Substitutions in a minibinder against a Nocardia nova HNH endonuclease family protein

The target is an HNH endonuclease family protein from Nocardia nova.

Target sequence: MPRAPRKCPAEGCETRITGRAYCPEHTEVWAGSTRGADDAEWRRVRLRVLDRDDGRCWMCRGDGADTVDHLTPKAAGGSDGLDNLAAIHDRAWPHCHRAKTALDRLAMARRWPPDRYRSAIGKLCSDLRKRREIGPR

Starting binder sequence: MAARLAGGPFDAEVWIRRLEEIADDEEGLDEFAEEVIERARRADPSPRERKVLTELIWSLFFLGFRRNRPELEEALEELQ

The two are predicted to dock like this:
């Protein structure tokens, strides 16, 4: 039985919602790329991508990638197709996915043009490769 | 009346929302960086705290707080 509509908790938002944490306009961008992490189908896709990529992170190019990244985030219209998915480090050093998540959030919030986003991604990849080469600590 | 972020139980949504609210406010971002540094230096953050704080530090780097605040790089290293 659905609960009564309530105001979206986003500051200043008056949209009424039922059965979700935020209205569609304020759905959290940070979590968009991790939606379905417990989904059995997503787990199968993740393993397939990690196998395809031989565990190599697409950003730092090191081995030991432990998750999958949406190259274009889902919140920005990215698909779940294999051509938009690539292996990446999250819990494993150098945690490239955490840095990518932060960059994607900023780029979407600021509506960066594609050239600016691609330049920032290139710089981030270079920084992450350096971190991998230096090692943890 | 903003609650202090660094002192209480960790709530990722509160930290993320604060960053969103002040993303164009340089003084607000500077104060936020201090709170992130302080929180990252607490003993034994949970895996969830480590992840979110790491993402927040990267956000601050992308917003121009890397050279100005070397403590953020140090905090990032502490979270690993």
């Amino acid at each position: 039985m659905p609960r009564a509509p309530r105001k979206c908790p986003a500051e200043g938002c008056e949209t009424r919602i039922t059965g979700r944490a935020y209205c569609p306009e304020h759905t959290e961008v940070w979590a968009g790329s991790t939606r379905g992490a417990d989904d059995a189908e997503w787990r199968r896709v993740r393993l397939r991508v990690l196998d395809r990529d031989d565990g190599r992170c697409w950003m730092c190019r090191g081995d030991g990638a432990d998750t999958v990244d949406h190259l274009t985030p889902k919140a920005a219209g990215g698909s779940d197709g294999l051509d938009n998915l690539a292996a990446i480090h999250d819990r494993a050093w150098p945690h490239c996915h955490r840095a990518k998540t932060a960059l994607d959030r900023l780029a979407m919030a600021r509506r960066w043009p594609p050239d600016r986003y691609r330049s920032a991604i290139g710089k981030l990849c270079s920084d992450l490769r350096k971190r991998r080469e230096i090692g943890p600590r | 009346m903003a609650a202090r972020l660094a002192g209480g139980p960790f709530d990722a949504e509160v930290w993320i929302r604060r960053l969103e609210e002040i993303a164009d406010d340089e003084e607000g971002l500077d104060e936020f960086a201090e709170e992130v540094i302080e929180r990252a230096r607490r003993a034994d953050p949970s895996p969830r705290e480590r992840k979110v704080l790491t993402e927040l530090i990267w956000s601050l780097f992308f917003l121009g707080f890397r050279r100005n605040r070397p403590e953020l790089e140090e905090a990032l290293e502490e979270l690993q």

All structures and binding effects reported here are computed predictions rather than measurements.

1. F61M/R66A changes the starting binder at F61, a helix 3 residue with no consistent target contact, and at loop residue R66, which forms a salt bridge with target D127 and lies near target R131. Versus the starting binder, this variant is predicted to be much weaker. Neither new residue engages the target, although binder E77 now touches target R137. Losing the arginine may be costly, but its effect cannot be separated from that of F61M. The starting binder remains the running best.

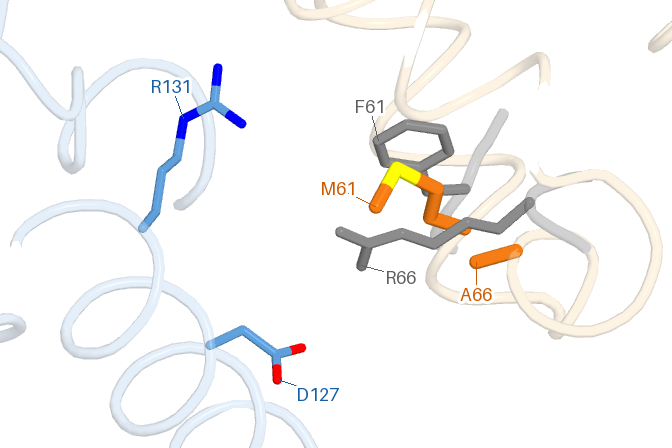
F61M/R66A is shown with target D127 and R131, with old side chains in gray, new ones in orange and target residues in blue. These views use one predicted model apiece and draw its polar contacts as dashes; the text follows the consensus of the predictions, so the two can differ.

2. F62V shrinks a helix 3 residue that rests against target A102, L103 and L124. The predicted affinity is essentially unaltered, and the substitution is not kept. The binder shifts, placing V62 against target L103, L106 and W112. Binder E20 gains contacts with target A109 and R110, while binder R66 loses its salt bridge. This nonpolar patch seems able to accommodate a smaller hydrophobic residue through repositioning.

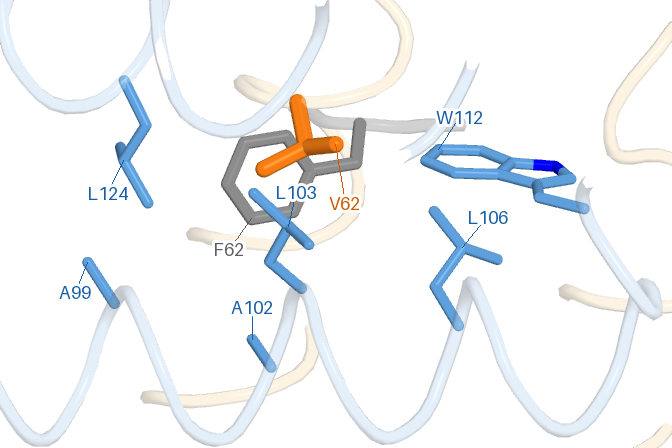
F62V is shown with target A102, L103, L106, W112 and L124.

3. Q80E puts a negative side chain on the binder's last residue, which lies against target W93. After Q80E, the binder is expected to hold the target far more loosely than the running best does. E80 touches target H95 and pairs with target R131, but binder R66 loses its bridge to target D127, and binder A23 its backbone hydrogen bond to target R110. The new pairing may draw the tail into a less favorable arrangement.

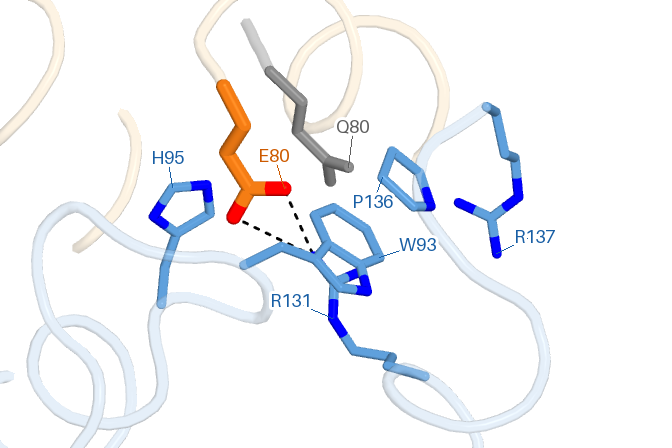
Q80E is shown with target W93, H95 and R131.

4. E55I/F61G alters helix 3 at E55, which contacts target R98 and T101, and at F61, which has no regular target partner. Put simply, the pair is predicted to make this binder stick much less tightly. No reliable bound arrangement emerges. Glycine may destabilize the helix, though either substitution could be responsible.

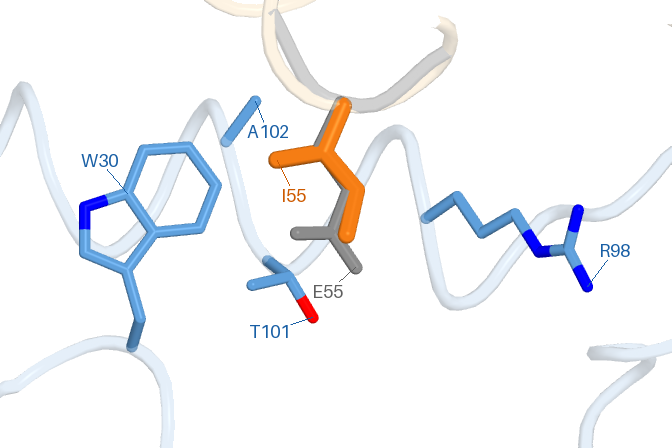
E55I is overlaid on the earlier pose, with target R98, T101 and A102.

5. R66Y replaces the loop arginine that pairs with target D127 and sits near target R131. In this variant, the binder's modelled hold on the target is far weaker. Its placement is too uncertain to assign contacts. Both designs lacking R66 fare badly, suggesting that arginine suits this loop, whether through its charge or through local structure.

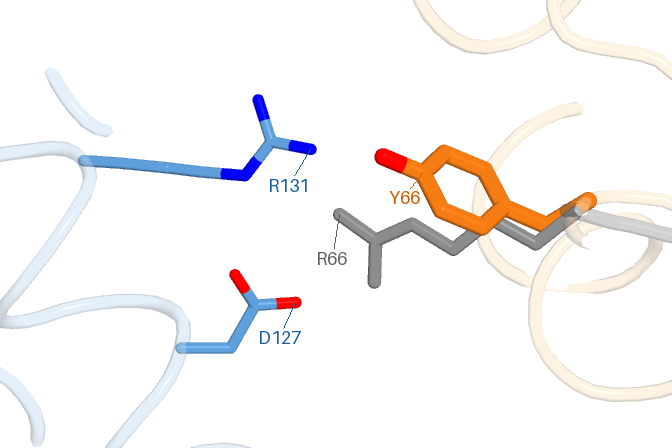
R66Y is overlaid on the earlier pose, with target D127 and R131.

6. E55M removes the charge from the helix 3 residue lying against target R98 and T101. Applied to this binder, it is predicted to be roughly neutral for binding, and it is not carried forward. M55 keeps those contacts and reaches target W30, while binder E77 meets target R137. A long, flexible side chain may be enough here, even without a charge.

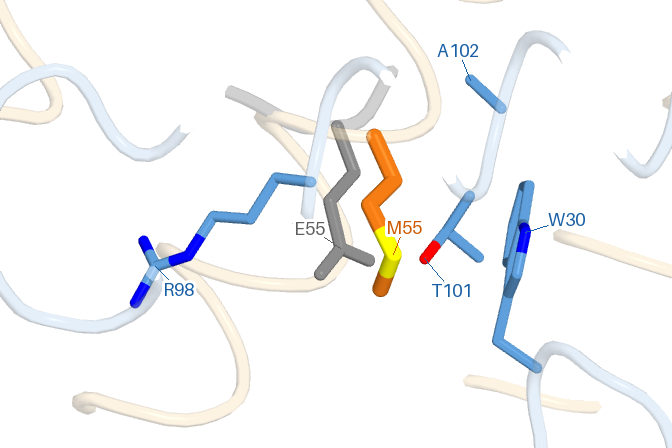
E55M is shown with target W30, R98 and T101.

7. E73L/L76W changes helix 4, where E73 forms a salt bridge with target R131 and L76 only grazes the same arginine. Versus the running best, this variant is predicted to be by far the weaker binder. It has no well-defined position on the target. The lost charge pair, the bulk of tryptophan, or both could account for this.

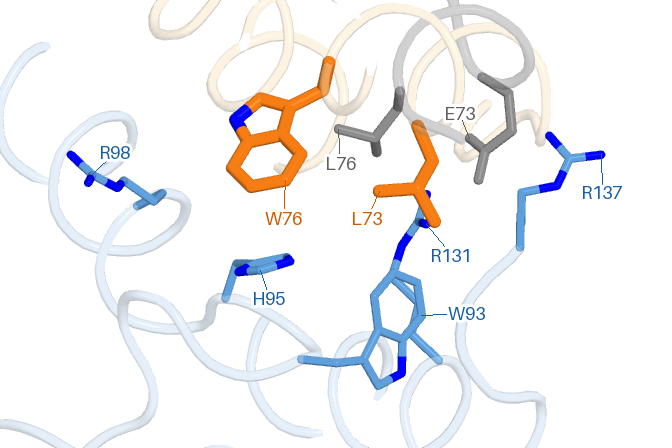
E73L/L76W is shown with target W93, H95 and R131.

8. K51Q/L76Y replaces K51 in helix 3, which pairs with target D90 and leans on target R98, and L76, at the fringe of target R131. The predicted affinity is compromised. Q51 still touches R98 but loses the salt bridge. Y76 settles against target W93 and R131, and binder E77 reaches target R137. The added packing may fail to repay the lost charge pair, although the tyrosine could carry its own cost.

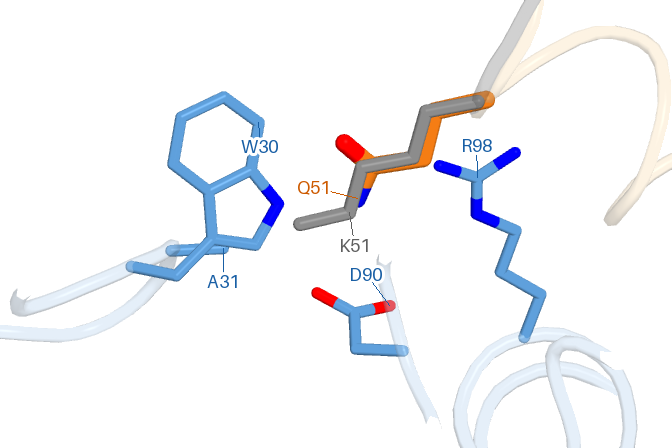
K51Q is shown with target D90 and R98.

9. E13S shortens a helix 1 residue that makes no lasting contact with the target. After E13S, the modelled binder holds on much more loosely than the running best does. No dependable complex is obtained, and the contacts do not explain the loss. Serine's lower tendency to form helices is one possible cause.

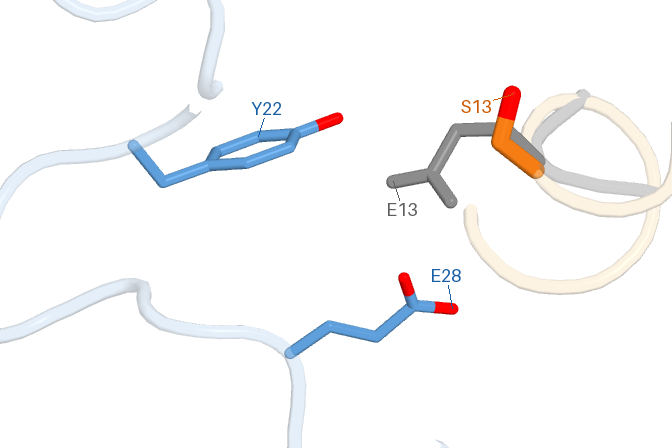
E13S is overlaid on the earlier pose, with target Y22 and E28.

10. W58E replaces the helix 3 tryptophan nestled among target A99, L124, L128 and R131. Put simply, W58E is expected to make this binder stick far less tightly. Where it would sit becomes unclear. Glutamate probably cannot cover this largely nonpolar surface as the indole ring does, and burying a charge beside leucines is costly.

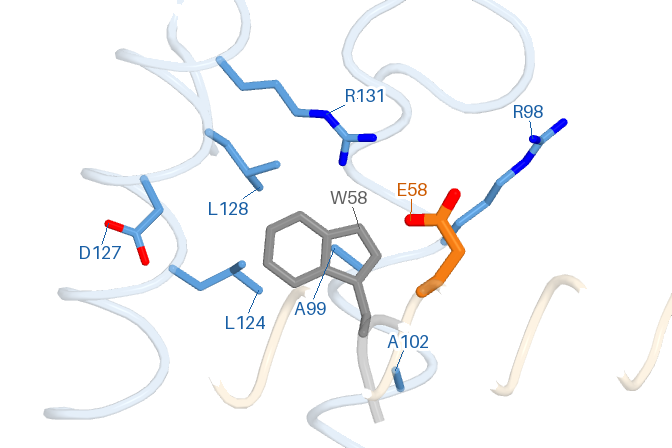
W58E is shown with target A99, L124, L128 and R131.

11. E20Y puts an aromatic ring at a helix 1 position with no persistent target contact. In this variant, the binder's computed hold on the target is much weaker. The complex is poorly defined, leaving no explanation from contacts. The glutamate may support the binder's own structure or its general attraction to an arginine-rich site.

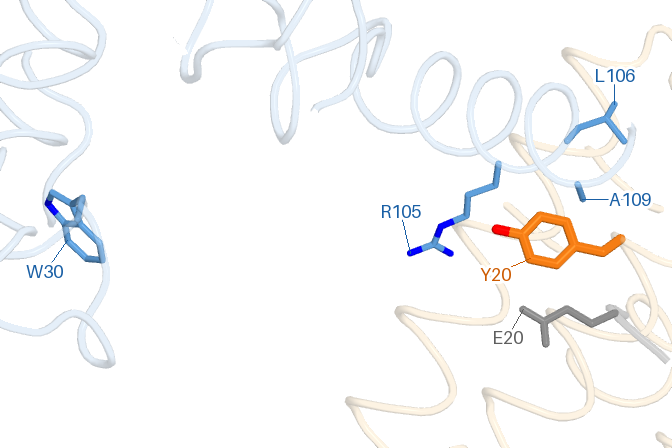
E20Y is shown with target R105, L106 and A109.

12. T54D/W58I changes helix 3 at T54, which touches target R98, and at W58, which covers target A99, L124, L128 and R131. Applied to this binder, the pair is predicted to be severely detrimental to binding. No trustworthy binding mode results. Together with W58E, this suggests that position 58 needs a large ring, though T54D may contribute to the loss.

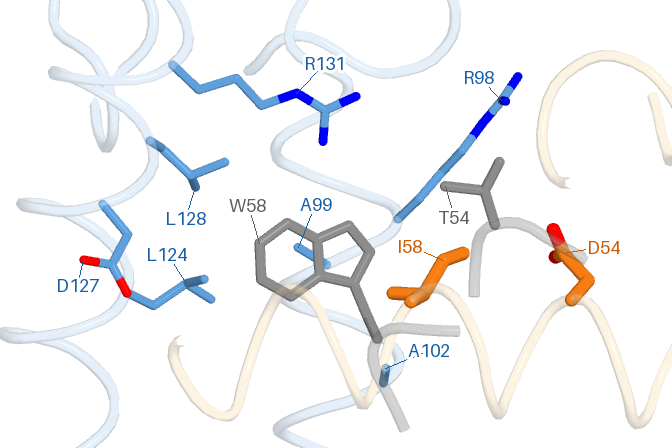
T54D/W58I is shown with target R98, A99, L124 and L128.

13. L56Y/F62S alters helix 3 at L56, which lacks a stable target contact, and at F62, which meets target A102, L103 and L124. Versus the running best, this variant is predicted to be the weaker binder. S62 touches target A99 and L103, and Y56 finds no partner. The binder moves, bringing its W58 against target H95 and R98, while its K51 and T54 no longer rest on R98. Since valine is tolerated at position 62, serine may be too small or polar, but L56Y could also matter.

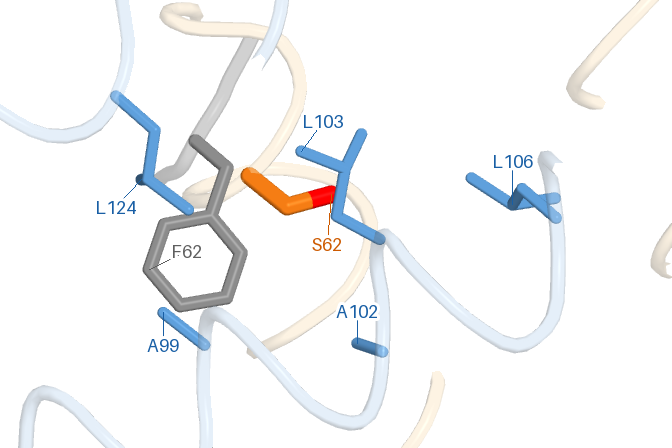
F62S is shown with target A99, A102 and L103, the old binder overlaid on the new pose.

14. E21P/D24A changes E21 in helix 1, which does not consistently touch the target, and loop residue D24, which forms a salt bridge with target R110. The predicted affinity is heavily compromised. The binder cannot be placed with confidence. Proline may disrupt the helix and alanine cannot pair with arginine, so either could underlie the loss.

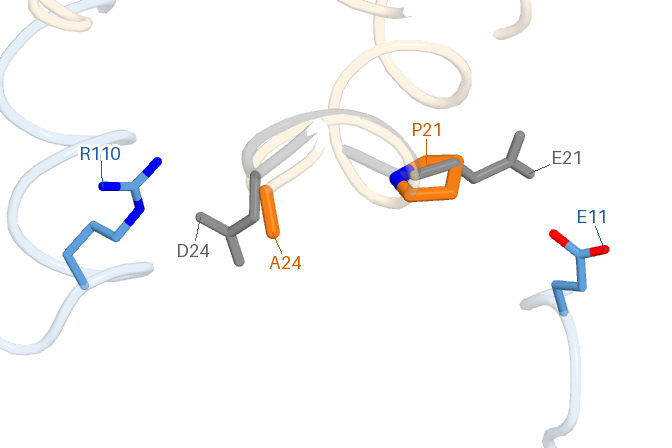
E21P/D24A is overlaid on the earlier pose, with target E11 and R110.

15. I16Q puts a polar side chain at a helix 1 position that just brushes target R105. After I16Q, the binder is predicted to hold the target more tightly than the running best does, and this design takes its place. Q16 still only brushes R105, so its own contacts do not explain the gain. Elsewhere, binder E77 meets target W93, binder Q80 reaches target P136, and binder R69 approaches the like-charged target R131. Binder A23 loses its hydrogen bond to target R110 and binder R66 its bridge to target D127, so neither link appears essential. R66 also moves away from R131. A subtle reseating of the binder may be what helps.

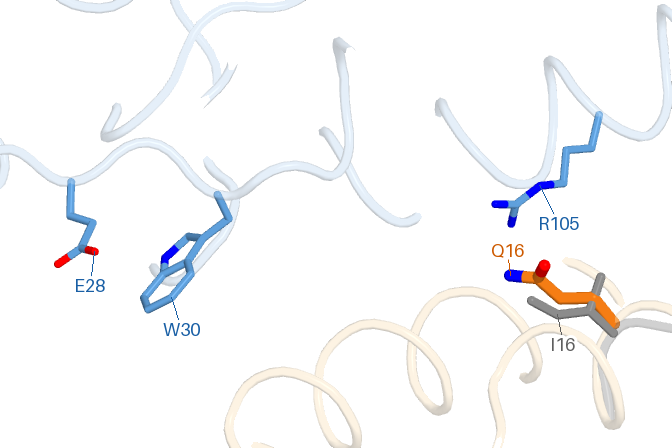
I16Q is shown with target E28, W30 and R105.

16. E55P is made on the I16Q design, where E55 contacts target R98 and T101 and also forms a salt bridge with target R105. Put simply, E55P is predicted to make this binder stick much less tightly. No clear bound position remains. Because methionine is tolerated here in the starting binder, distortion of helix 3 by proline is a likelier cause than lost charge alone.

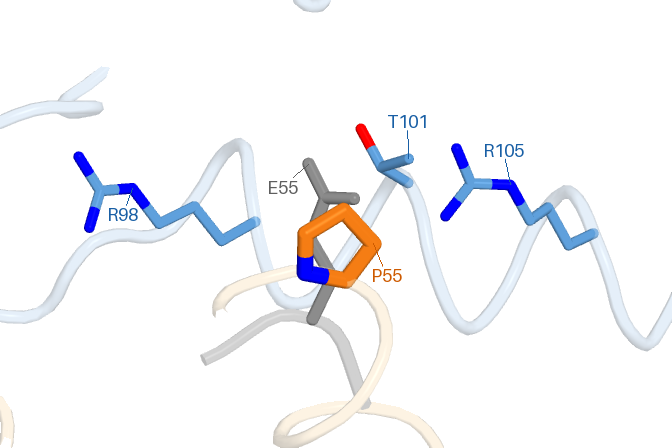
E55P is overlaid on the earlier pose, with target R98, T101 and R105.

17. E77R/Q80D changes E77 in helix 4, which touches target W93, and terminal Q80, which touches target W93, H95 and P136. In this variant, the binder's predicted hold on the target is stronger, and both substitutions join I16Q in the running best. R77 lies against target R137, while D80 keeps the W93 contact and hydrogen bonds to H95. Arginines can stack despite their charge, and the shorter aspartate may suit H95 better than glutamate does in design 3. Neither substitution is tested alone.

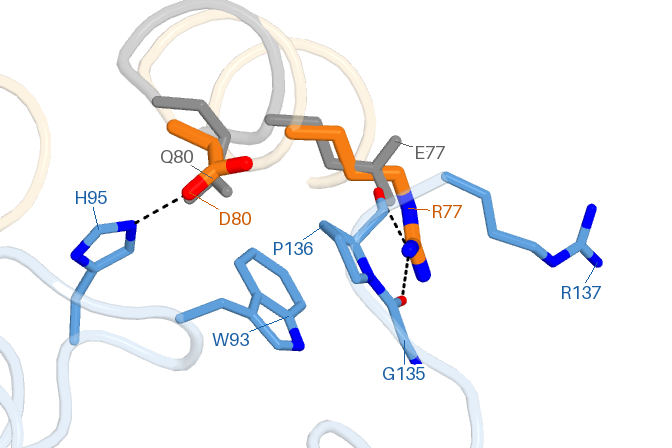
E77R/Q80D is shown with target W93, H95, P136 and R137.

18. K51R/E73K changes K51, which pairs with target D90 and touches target R98, and E73, which pairs with target R131. Applied to the running best, the pair is predicted to be strongly detrimental to binding and is dropped. R51 keeps its partners but brings its charge close to R98, and K73 disengages from the target. Binder W58 loses contact with R131, and binder D80 loses its hydrogen bond to target H95. Charge reversal at position 73 is a plausible cause, though repulsion at position 51 may add to it.

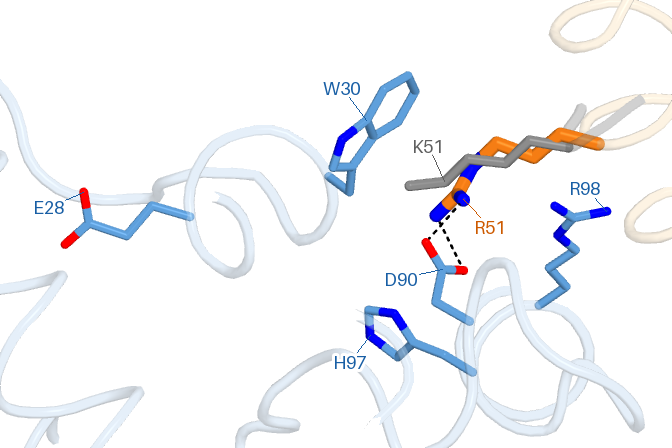
K51R is shown with target D90 and R98.

The best design overall is design 17, which carries I16Q/E77R/Q80D and is predicted to bind far better than the starting binder, with a confidently modelled interface.

Final binder sequence: MAARLAGGPFDAEVWQRRLEEIADDEEGLDEFAEEVIERARRADPSPRERKVLTELIWSLFFLGFRRNRPELEEALRELD

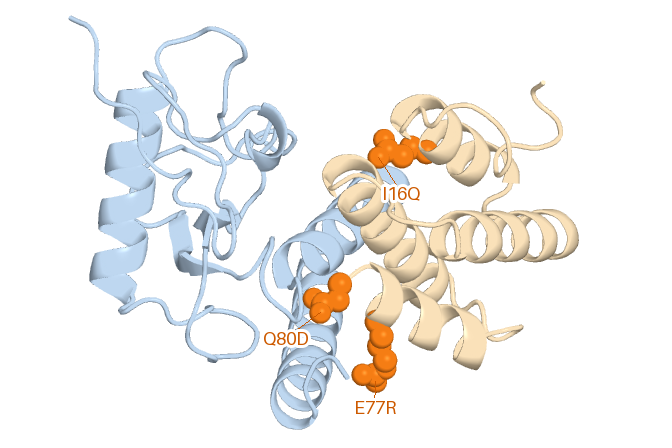
The final complex is shown with the target in pale blue, the binder in pale orange and the side chains that differ from the start as orange spheres.

The predictions favor a binder whose helix 3 presents a hydrophobic face to the target's helices. Binder W58 covers target A99, L124, L128 and R131, and appears to need its large aromatic ring. Position 62 takes phenylalanine or valine against target L103, and binder L63 meets target L106. Binder T54 rests on target R98, as does position 55, where a long, flexible glutamate or methionine serves.

Around this core, the favored design pairs binder D24 with target R110, binder K51 with target D90, binder E55 with target R105 and binder E73 with target R131. Support for positions 24, 51 and 73 comes only from combined substitutions. The predictions also prefer glutamine at position 16, and R77 together with D80 against the target loops bearing W93, H95 and R137.

They disfavor proline in helix 3, glutamate at position 58 or 80, and designs that remove the acid at position 24 or 73. Binder E13, E20 and R66 are also best retained: none holds a steady target contact in the final complex, yet every replacement tried comes with a large predicted loss.